User: The target is a RelB/DinJ family addiction module antitoxin from Lactobacillaceae.

Target sequence: MSQTKRIQANVNKEVAIQAEMIINELGLTPTAVINSLYKKIAATGEIPFSFKLTPDQLADLELKELVKKIPEEKIRSKQELEDFFDED

Starting minibinder sequence: DDDDDGGLSPEQREYADRQIGKNLRAIQSIEEAIEEGDVSDEDLQAMLEFLEKQITKNEKTYEKSGSRRIMNLIGRLWEMFYKTQAAFRAKLQ

In silico complex, binder last:
């Protein structure tokens, strides 16, 4: 067997479960995916994905900040909806 | 910077941002009311009418601005509309 270097990382549990389900459906293992990533980086001199938020992810974050500016209310009836919004 | 403000003044931008936040709070409150099961048929009808009105309004805004924030909000409004519609249909049975 060739020499190997051990790589360790802590990954969020829910993310890891979801990612490993997909990896397994593709017929791969987490180790195979990590090894392929290292081989690609070594061969190309690049990291083969971006560390940027997508426009949709950015929009999600912005909306979360906007809602924080509005106090929570229990709104159920037509009158309460109208009182909460004064526009048509 | 791609989803800036569509040429809005600072005052117009602040108003638009407040309306987005209000829509999100209303969606949150509607969802909670449905999950708790303490809504009347009249309330569900009002919720559906409100959601349709907000969808129409925000679609017009999206046509003018192309704003990704507005597009995201429209998607959330539609999701809540279908959930509310399902709850209303379940009560009619």
């Amino acid at each position: 067997m060739s020499q190997t270097k051990r790589i360790q990382a802590n990954v969020n549990k829910e993310v890891a479960i979801q990612a490993e389900m997909i990896i397994n459906e593709l017929g791969l293992t987490p180790t195979a995916v990590i090894n392929s990533l290292y081989k690609k980086i070594a061969a190309t001199g690049e990291i083969p994905f971006s560390f940027k938020l997508t426009p949709d992810q950015l929009a999600d974050l912005e909306l979360k900040e906007l809602v924080k500016k509005i106090p929570e209310e229990k709104i159920r009836s037509k009158q309460e909806l109208e009182d909460f919004f004064d526009e048509d | 910077d791609d989803d800036d403000d569509g040429g809005l003044s600072p005052e117009q931008r602040e108003y638009a941002d407040r309306q987005i936040g209000k829509n999100l709070r209303a969606i949150q409150s509607i969802e909670e009311a449905i999950e708790e099961g303490d809504v009347s048929d009249e309330d569900l009808q009002a919720m559906l009418e409100f959601l349709e009105k907000q969808i129409t309004k925000n679609e017009k805004t999206y046509e003018k601005s192309g704003s990704r924030r507005i597009m995201n909000l429209i998607g959330r409004l539609w999701e809540m509309f279908y959930k509310t519609q399902a709850a209303f249909r379940a009560k009619l049975q």

All structures and binding effects here are computed estimates that only experiments could confirm.

What does Glu42Asp do to the binder?

Model: It leaves predicted binding about the same. Position 42, in the binder's second helix, makes no lasting contact with the target with either acid. The starting design remains the reference for comparison.

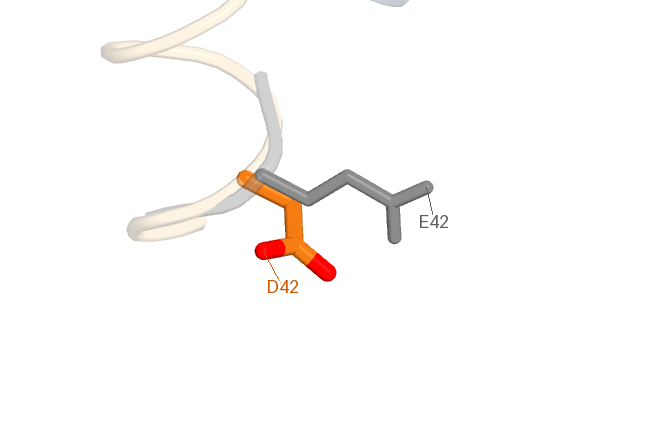
Glu42Asp, with no target residue near enough to draw; close-ups show old side chains in gray, new ones in orange and target residues in blue. In every panel, a dashed line is a polar contact in that particular model; the discussion ignores those that don't recur across predictions.

User: What about Arg25Ile?

Model: This change is expected to reduce affinity and is dropped. From the first helix, the binder's Arg25 hydrogen-bonds to the backbone of target Val67 and Ile70, lies against Phe84 and forms a salt bridge with Glu72. With isoleucine, the complex cannot be placed reliably. A short, branched hydrocarbon probably lacks the reach and polar tip this site uses.

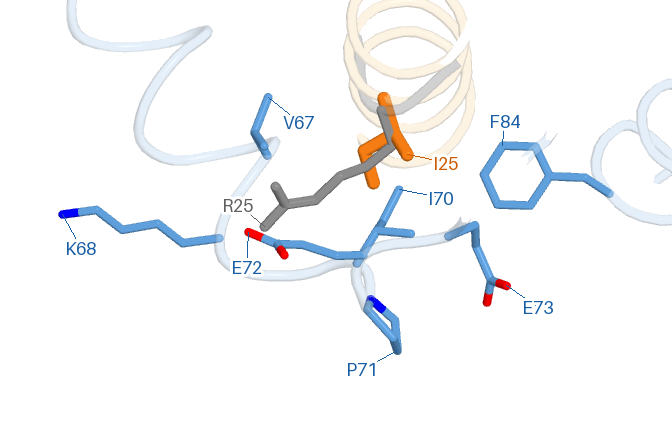
Arg25Ile with target Val67, Ile70, Glu72 and Phe84.

User: And Asp38Glu?

Model: The candidate ranks level with the reference. The binder's loop residue Asp38 only grazes target Arg76, and the longer glutamate finds no stable partner. Aspartate stays.

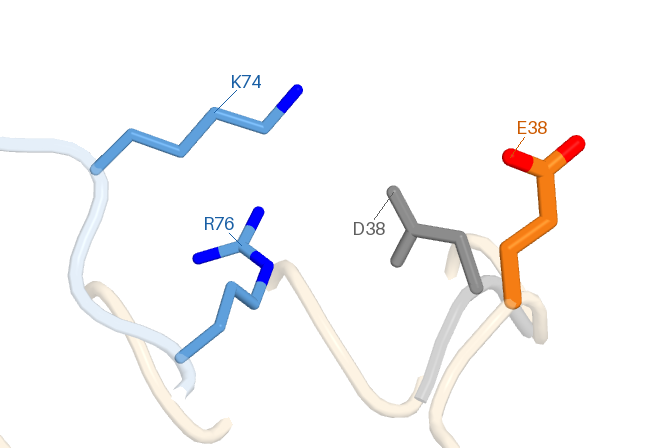
Asp38Glu near target Lys74 and Arg76.

User: How does Lys53Glu fare?

Model: The predicted effect is neutral, so lysine stays. Neither residue engages the target from this spot in the second helix, which may be why reversing the charge matters little.

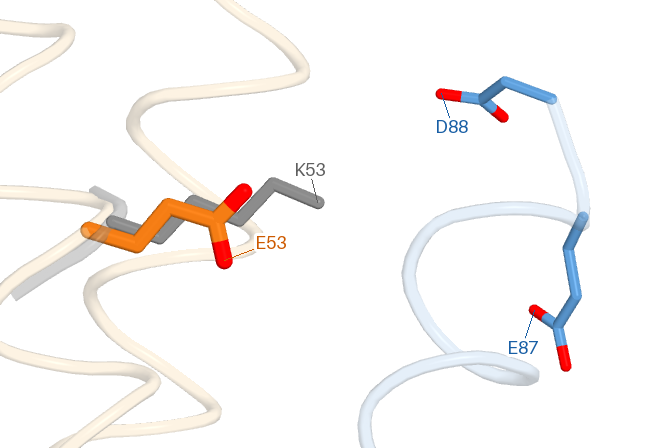
Lys53Glu with target Glu87 and Asp88.

User: What happens with Asp43Ser?

Model: It performs like the reference in silico and is not kept. In the binder's second helix, Asp43 rests against target Arg76, while serine hydrogen-bonds to that residue's backbone. The exchange appears to be an even one.

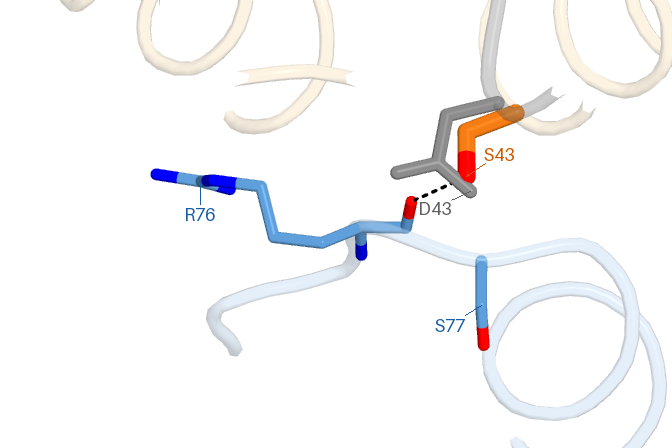
Asp43Ser beside target Arg76 and Ser77.

User: What about Asp2Pro + Ser29Gln?

Model: The pair is predicted to improve binding and becomes the reference. In the binder's first helix, Ser29 hydrogen-bonds to the backbone of target Glu73 and Ile75. The longer glutamine lies along the target loop from Glu73 to Ile75 and bonds with Ile75 and Arg76. Its amide, both donor and acceptor, suits an exposed loop. Binder position 2 is out of contact before and after, so Gln29 is the likelier contributor, though neither change is tested alone.

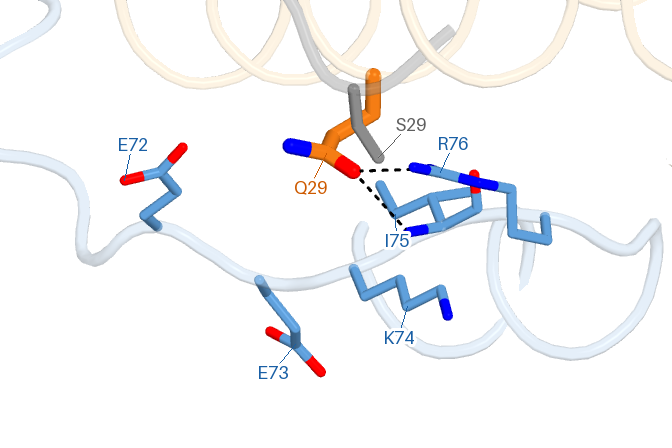
Ser29Gln along the target loop from Glu72 to Arg76.

User: And Val39Phe?

Model: Predicted affinity hardly moves, and valine stays. The binder's Val39, in a loop, just brushes target Arg76, and the bulkier ring finds nothing on the target to settle against.

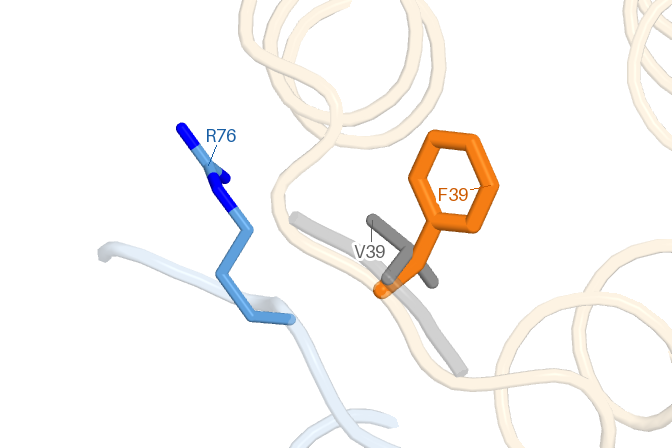
Val39Phe near target Arg76.

User: What does Arg76Gln do in the binder's third helix?

Model: It ranks about the same and is set aside. The binder's Arg76 forms a salt bridge with target Asp60 and leans on Leu63, whereas glutamine only skims Leu63. The salt bridge therefore seems dispensable.

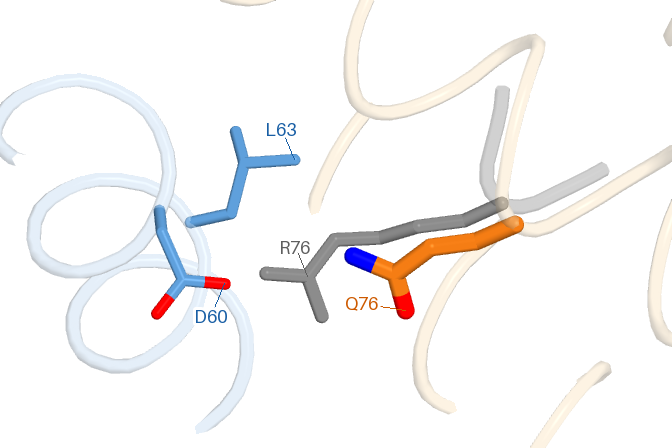
Arg76Gln with target Asp60 and Leu63.

User: And Arg76Tyr at the same position?

Model: This candidate outperforms the reference in silico and replaces it. Tyrosine covers target Ala59, Asp60 and Leu63, and trades the salt bridge for a hydrogen bond to Asp60. A ring with a hydroxyl plausibly suits this partly greasy, partly acidic helix face. Farther away, the binder's Asp38 gains salt bridges to target Lys74 and Arg76, so the benefit may not be wholly local.

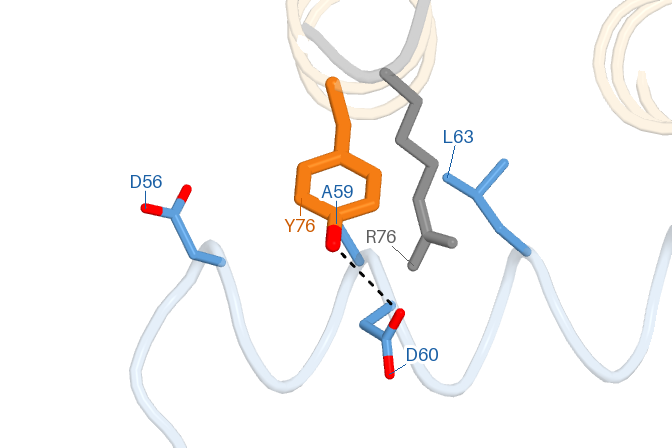
Arg76Tyr with target Asp56, Ala59, Asp60 and Leu63, the old binder overlaid on the new pose.

User: How about Ala33Asn?

Model: No shift in affinity is expected, so alanine stays. Ala33, in the binder's first helix, sits against target Arg76, while asparagine bonds to the backbone of target Ile75. Meanwhile binder Gln29 and Glu32 lose their polar links to target Arg76, perhaps cancelling the gain.

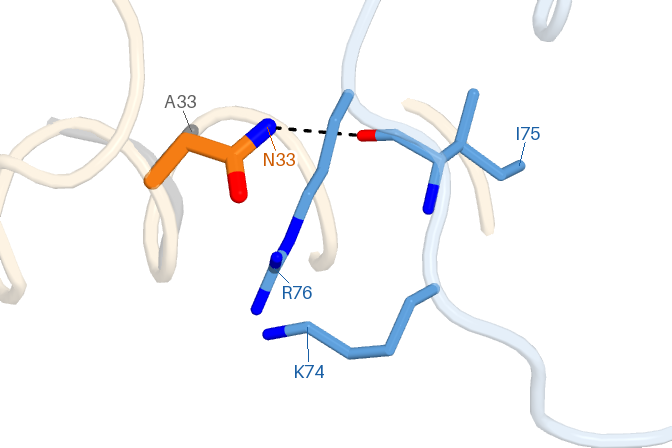
Ala33Asn with target Lys74, Ile75 and Arg76.

User: What does Ile20Met do?

Model: The predicted effect is positive, and this becomes the reference. The contacts do not explain why: Ile20, in the binder's first helix, rests on target Leu66, while the more flexible methionine only lightly meets Leu63 and Leu66.

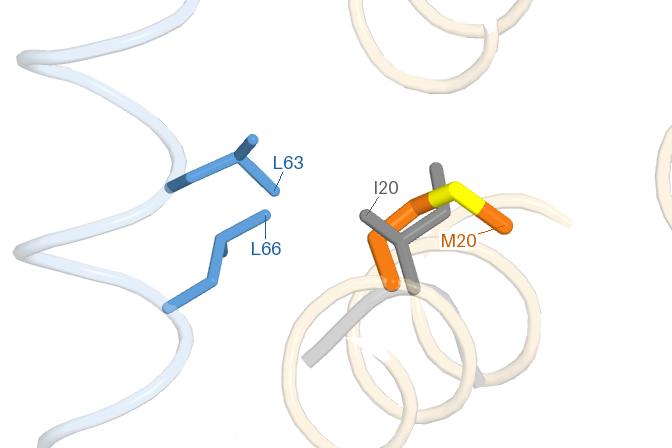
Ile20Met beside target Leu63 and Leu66.

User: What about Asn23Leu + Asp43Glu + Phe50Leu?

Model: Together they are expected to enhance affinity, and all three carry forward. In the binder's first helix, Leu23 meets target Phe85 as asparagine did, but offers that ring a nonpolar partner. In the second, Glu43 reaches target Ser77 and hydrogen-bonds to the backbone of Lys78, where Asp43 by now has no stable contact. Leu50 keeps phenylalanine's contacts with target Leu81 and Glu82 but gives up Lys78 and Phe85. No single change can be credited.

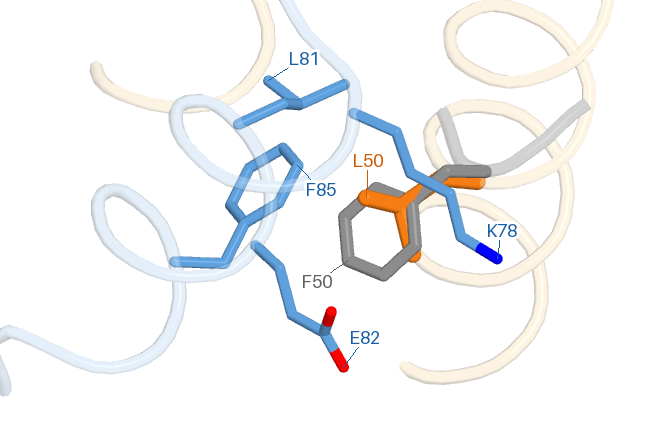
Phe50Leu with target Lys78, Leu81, Glu82 and Phe85.

User: And Tyr76Arg + Met80Gln?

Model: The candidate ties with the reference in silico and is not adopted. Arginine loses tyrosine's contact with target Leu63 but forms salt bridges with Asp56 and Asp60. Binder position 80, also in the third helix, stays clear of the target.

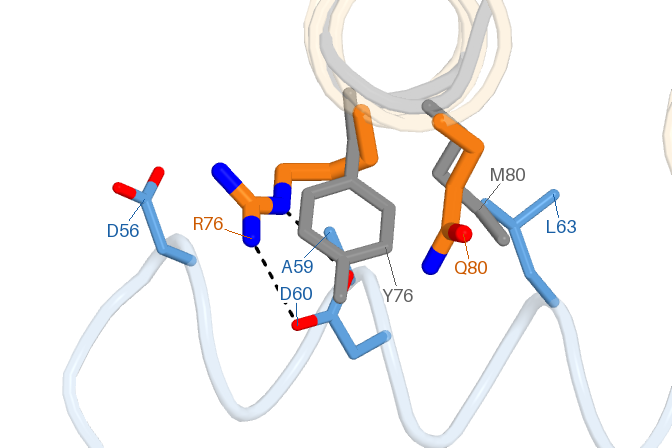
Tyr76Arg + Met80Gln with target Asp56, Ala59, Asp60 and Leu63.

User: What about Tyr76Arg alone?

Model: It also ranks level, and tyrosine stays. Arginine again leaves target Leu63 and pairs with Asp60. Tyrosine's earlier predicted advantage does not reappear, so it may depend on the rest of the binder.

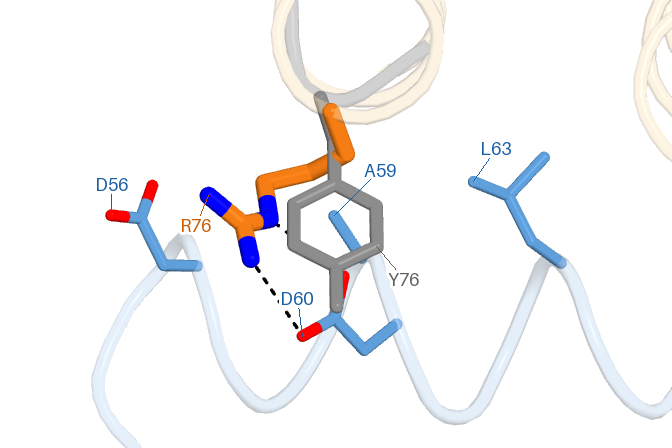
Tyr76Arg with target Asp56, Ala59, Asp60 and Leu63.

User: How does Lys53Glu do on this reference?

Model: Predicted binding is again essentially unchanged. Binder position 53 still has no partner on the target with either charge, and lysine is retained.

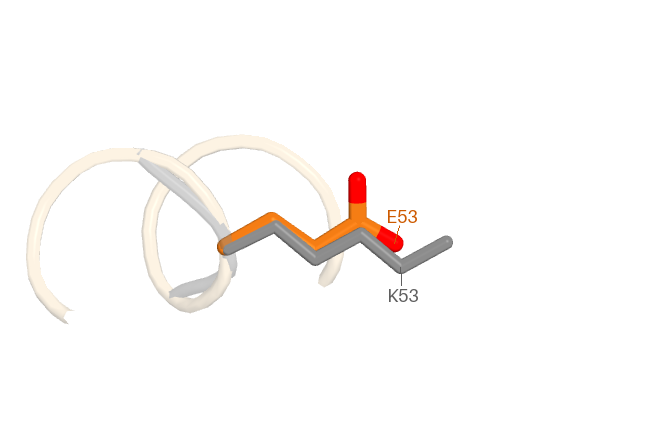
Lys53Glu, with no target residue near enough to draw.

User: And Glu14Lys?

Model: The predicted effect is negligible, so glutamate stays. Neither side chain engages the target from this early part of the binder's first helix.

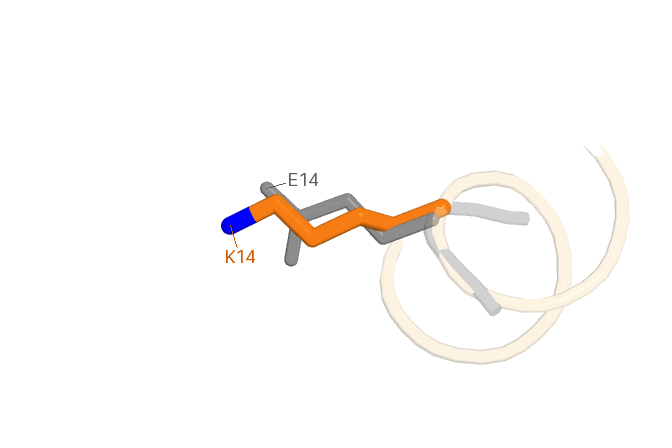
Glu14Lys, with no target residue near enough to draw.

User: What happens with Lys22Arg + Gln28Pro + Asp38Ala?

Model: This candidate ranks far lower and is discarded. In the binder's first helix, Arg22 keeps lysine's contacts with target Ile70 and Phe84 and adds Phe85, but loses the salt bridge to Asp88. Ala38 forfeits the salt bridges to target Lys74 and Arg76. Gln28 only grazes target Val67, but proline lacks a backbone NH and may distort the binder's helix. The pose shifts, and any of these changes could contribute.

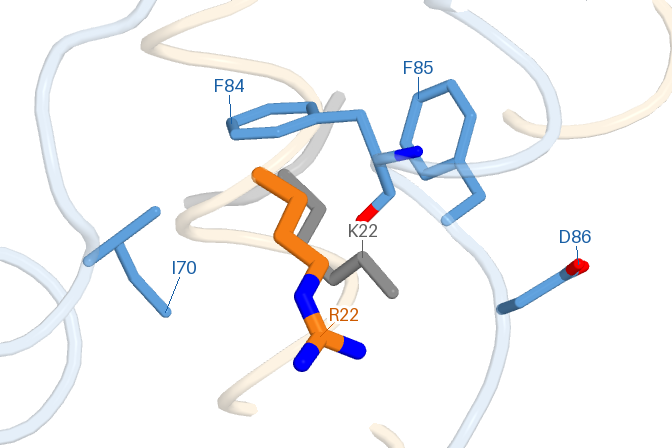
Lys22Arg with target Ile70, Phe84, Phe85 and Asp86, the old binder overlaid on the new pose.

User: What does Leu73Lys do?

Model: It is predicted to impair binding severely, so leucine stays. From the binder's third helix, Leu73 nestles against target Ala59, Glu62 and Leu63. With lysine, no dependable binding arrangement emerges. Despite the nearby acid, the site probably needs a nonpolar side chain, since burying a charge is costly.

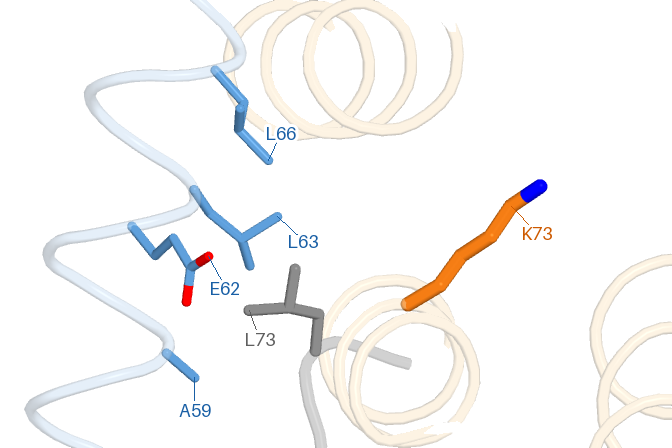
Leu73Lys overlaid on the earlier design's pose, with target Ala59, Glu62, Leu63 and Leu66.

User: And Leu24Ile + Arg25Tyr?

Model: The pair ranks alongside the reference, which stands. The binder's Ile24 touches target Leu63 and Val67 just as leucine does. Tyr25 loses arginine's backbone bonds to target Val67 and Ile70, but still lies against both and Phe84, reaches Ile75 and bonds to the backbone of Glu73. Set beside Arg25Ile, this suggests that the site accepts different large side chains with a polar tip.

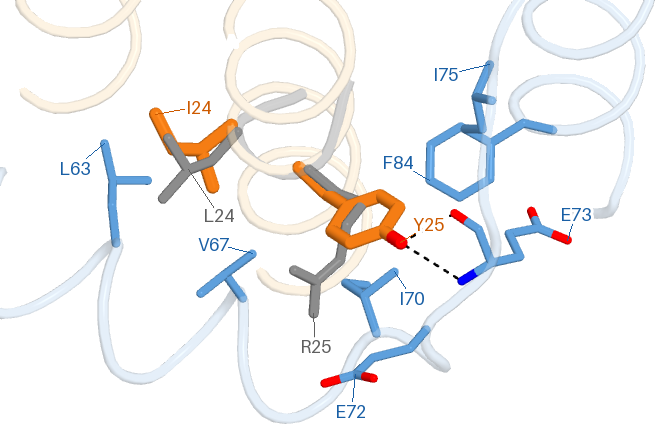
Leu24Ile + Arg25Tyr with target Leu63, Val67, Ile70, Glu73, Ile75 and Phe84.

User: Which design ranks highest overall, and what does this target want?

Model: The top design carries Asp2Pro + Ile20Met + Asn23Leu + Ser29Gln + Asp43Glu + Phe50Leu + Arg76Tyr. It ranks far higher than the start, with a confidently predicted interface.

Its sequence is: DPDDDGGLSPEQREYADRQMGKLLRAIQQIEEAIEEGDVSDEELQAMLELLEKQITKNEKTYEKSGSRRIMNLIGYLWEMFYKTQAAFRAKLQ

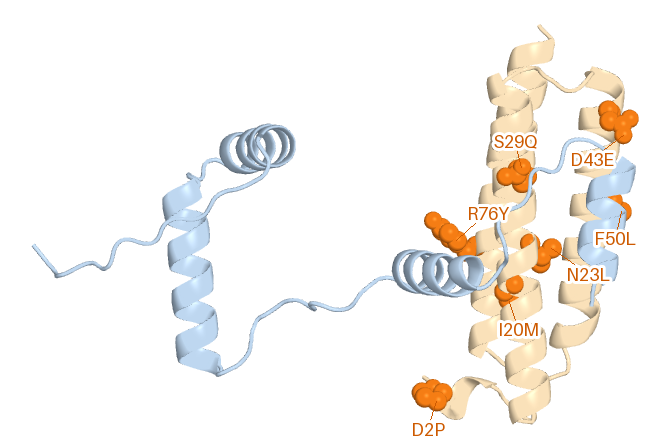
The final complex, with the target pale blue, the binder pale orange and side chains that differ from the start as orange spheres.

The predictions favor nonpolar cover for the target's helices. Binder Leu73 and Leu24 meet target Leu63 and its neighbors, while binder Leu23 and Leu50 meet target Phe85 and Leu81, though those two leucines are assessed only as part of a group. Methionine is preferred to isoleucine at binder position 20, for unclear reasons. At binder position 76, tyrosine suits the face around target Asp60, with arginine matching it in the later design.

Along the target's loop, the predictions favor long side chains that can hydrogen-bond to backbone: arginine at binder position 25, or tyrosine alongside Ile24, and probably Gln29 and Glu43. Salt bridges join binder Glu32, Glu36 and Asp38 to target Arg76, and binder Arg18 and Lys22 to target Asp88, although their individual worth is unresolved.

The changes tried at binder positions 14, 42 and 53 make little predicted difference. The predictions argue against a buried charge at binder position 73, a short nonpolar residue at 25, and combining a proline in the first helix with the loss of salt bridges at 22 and 38.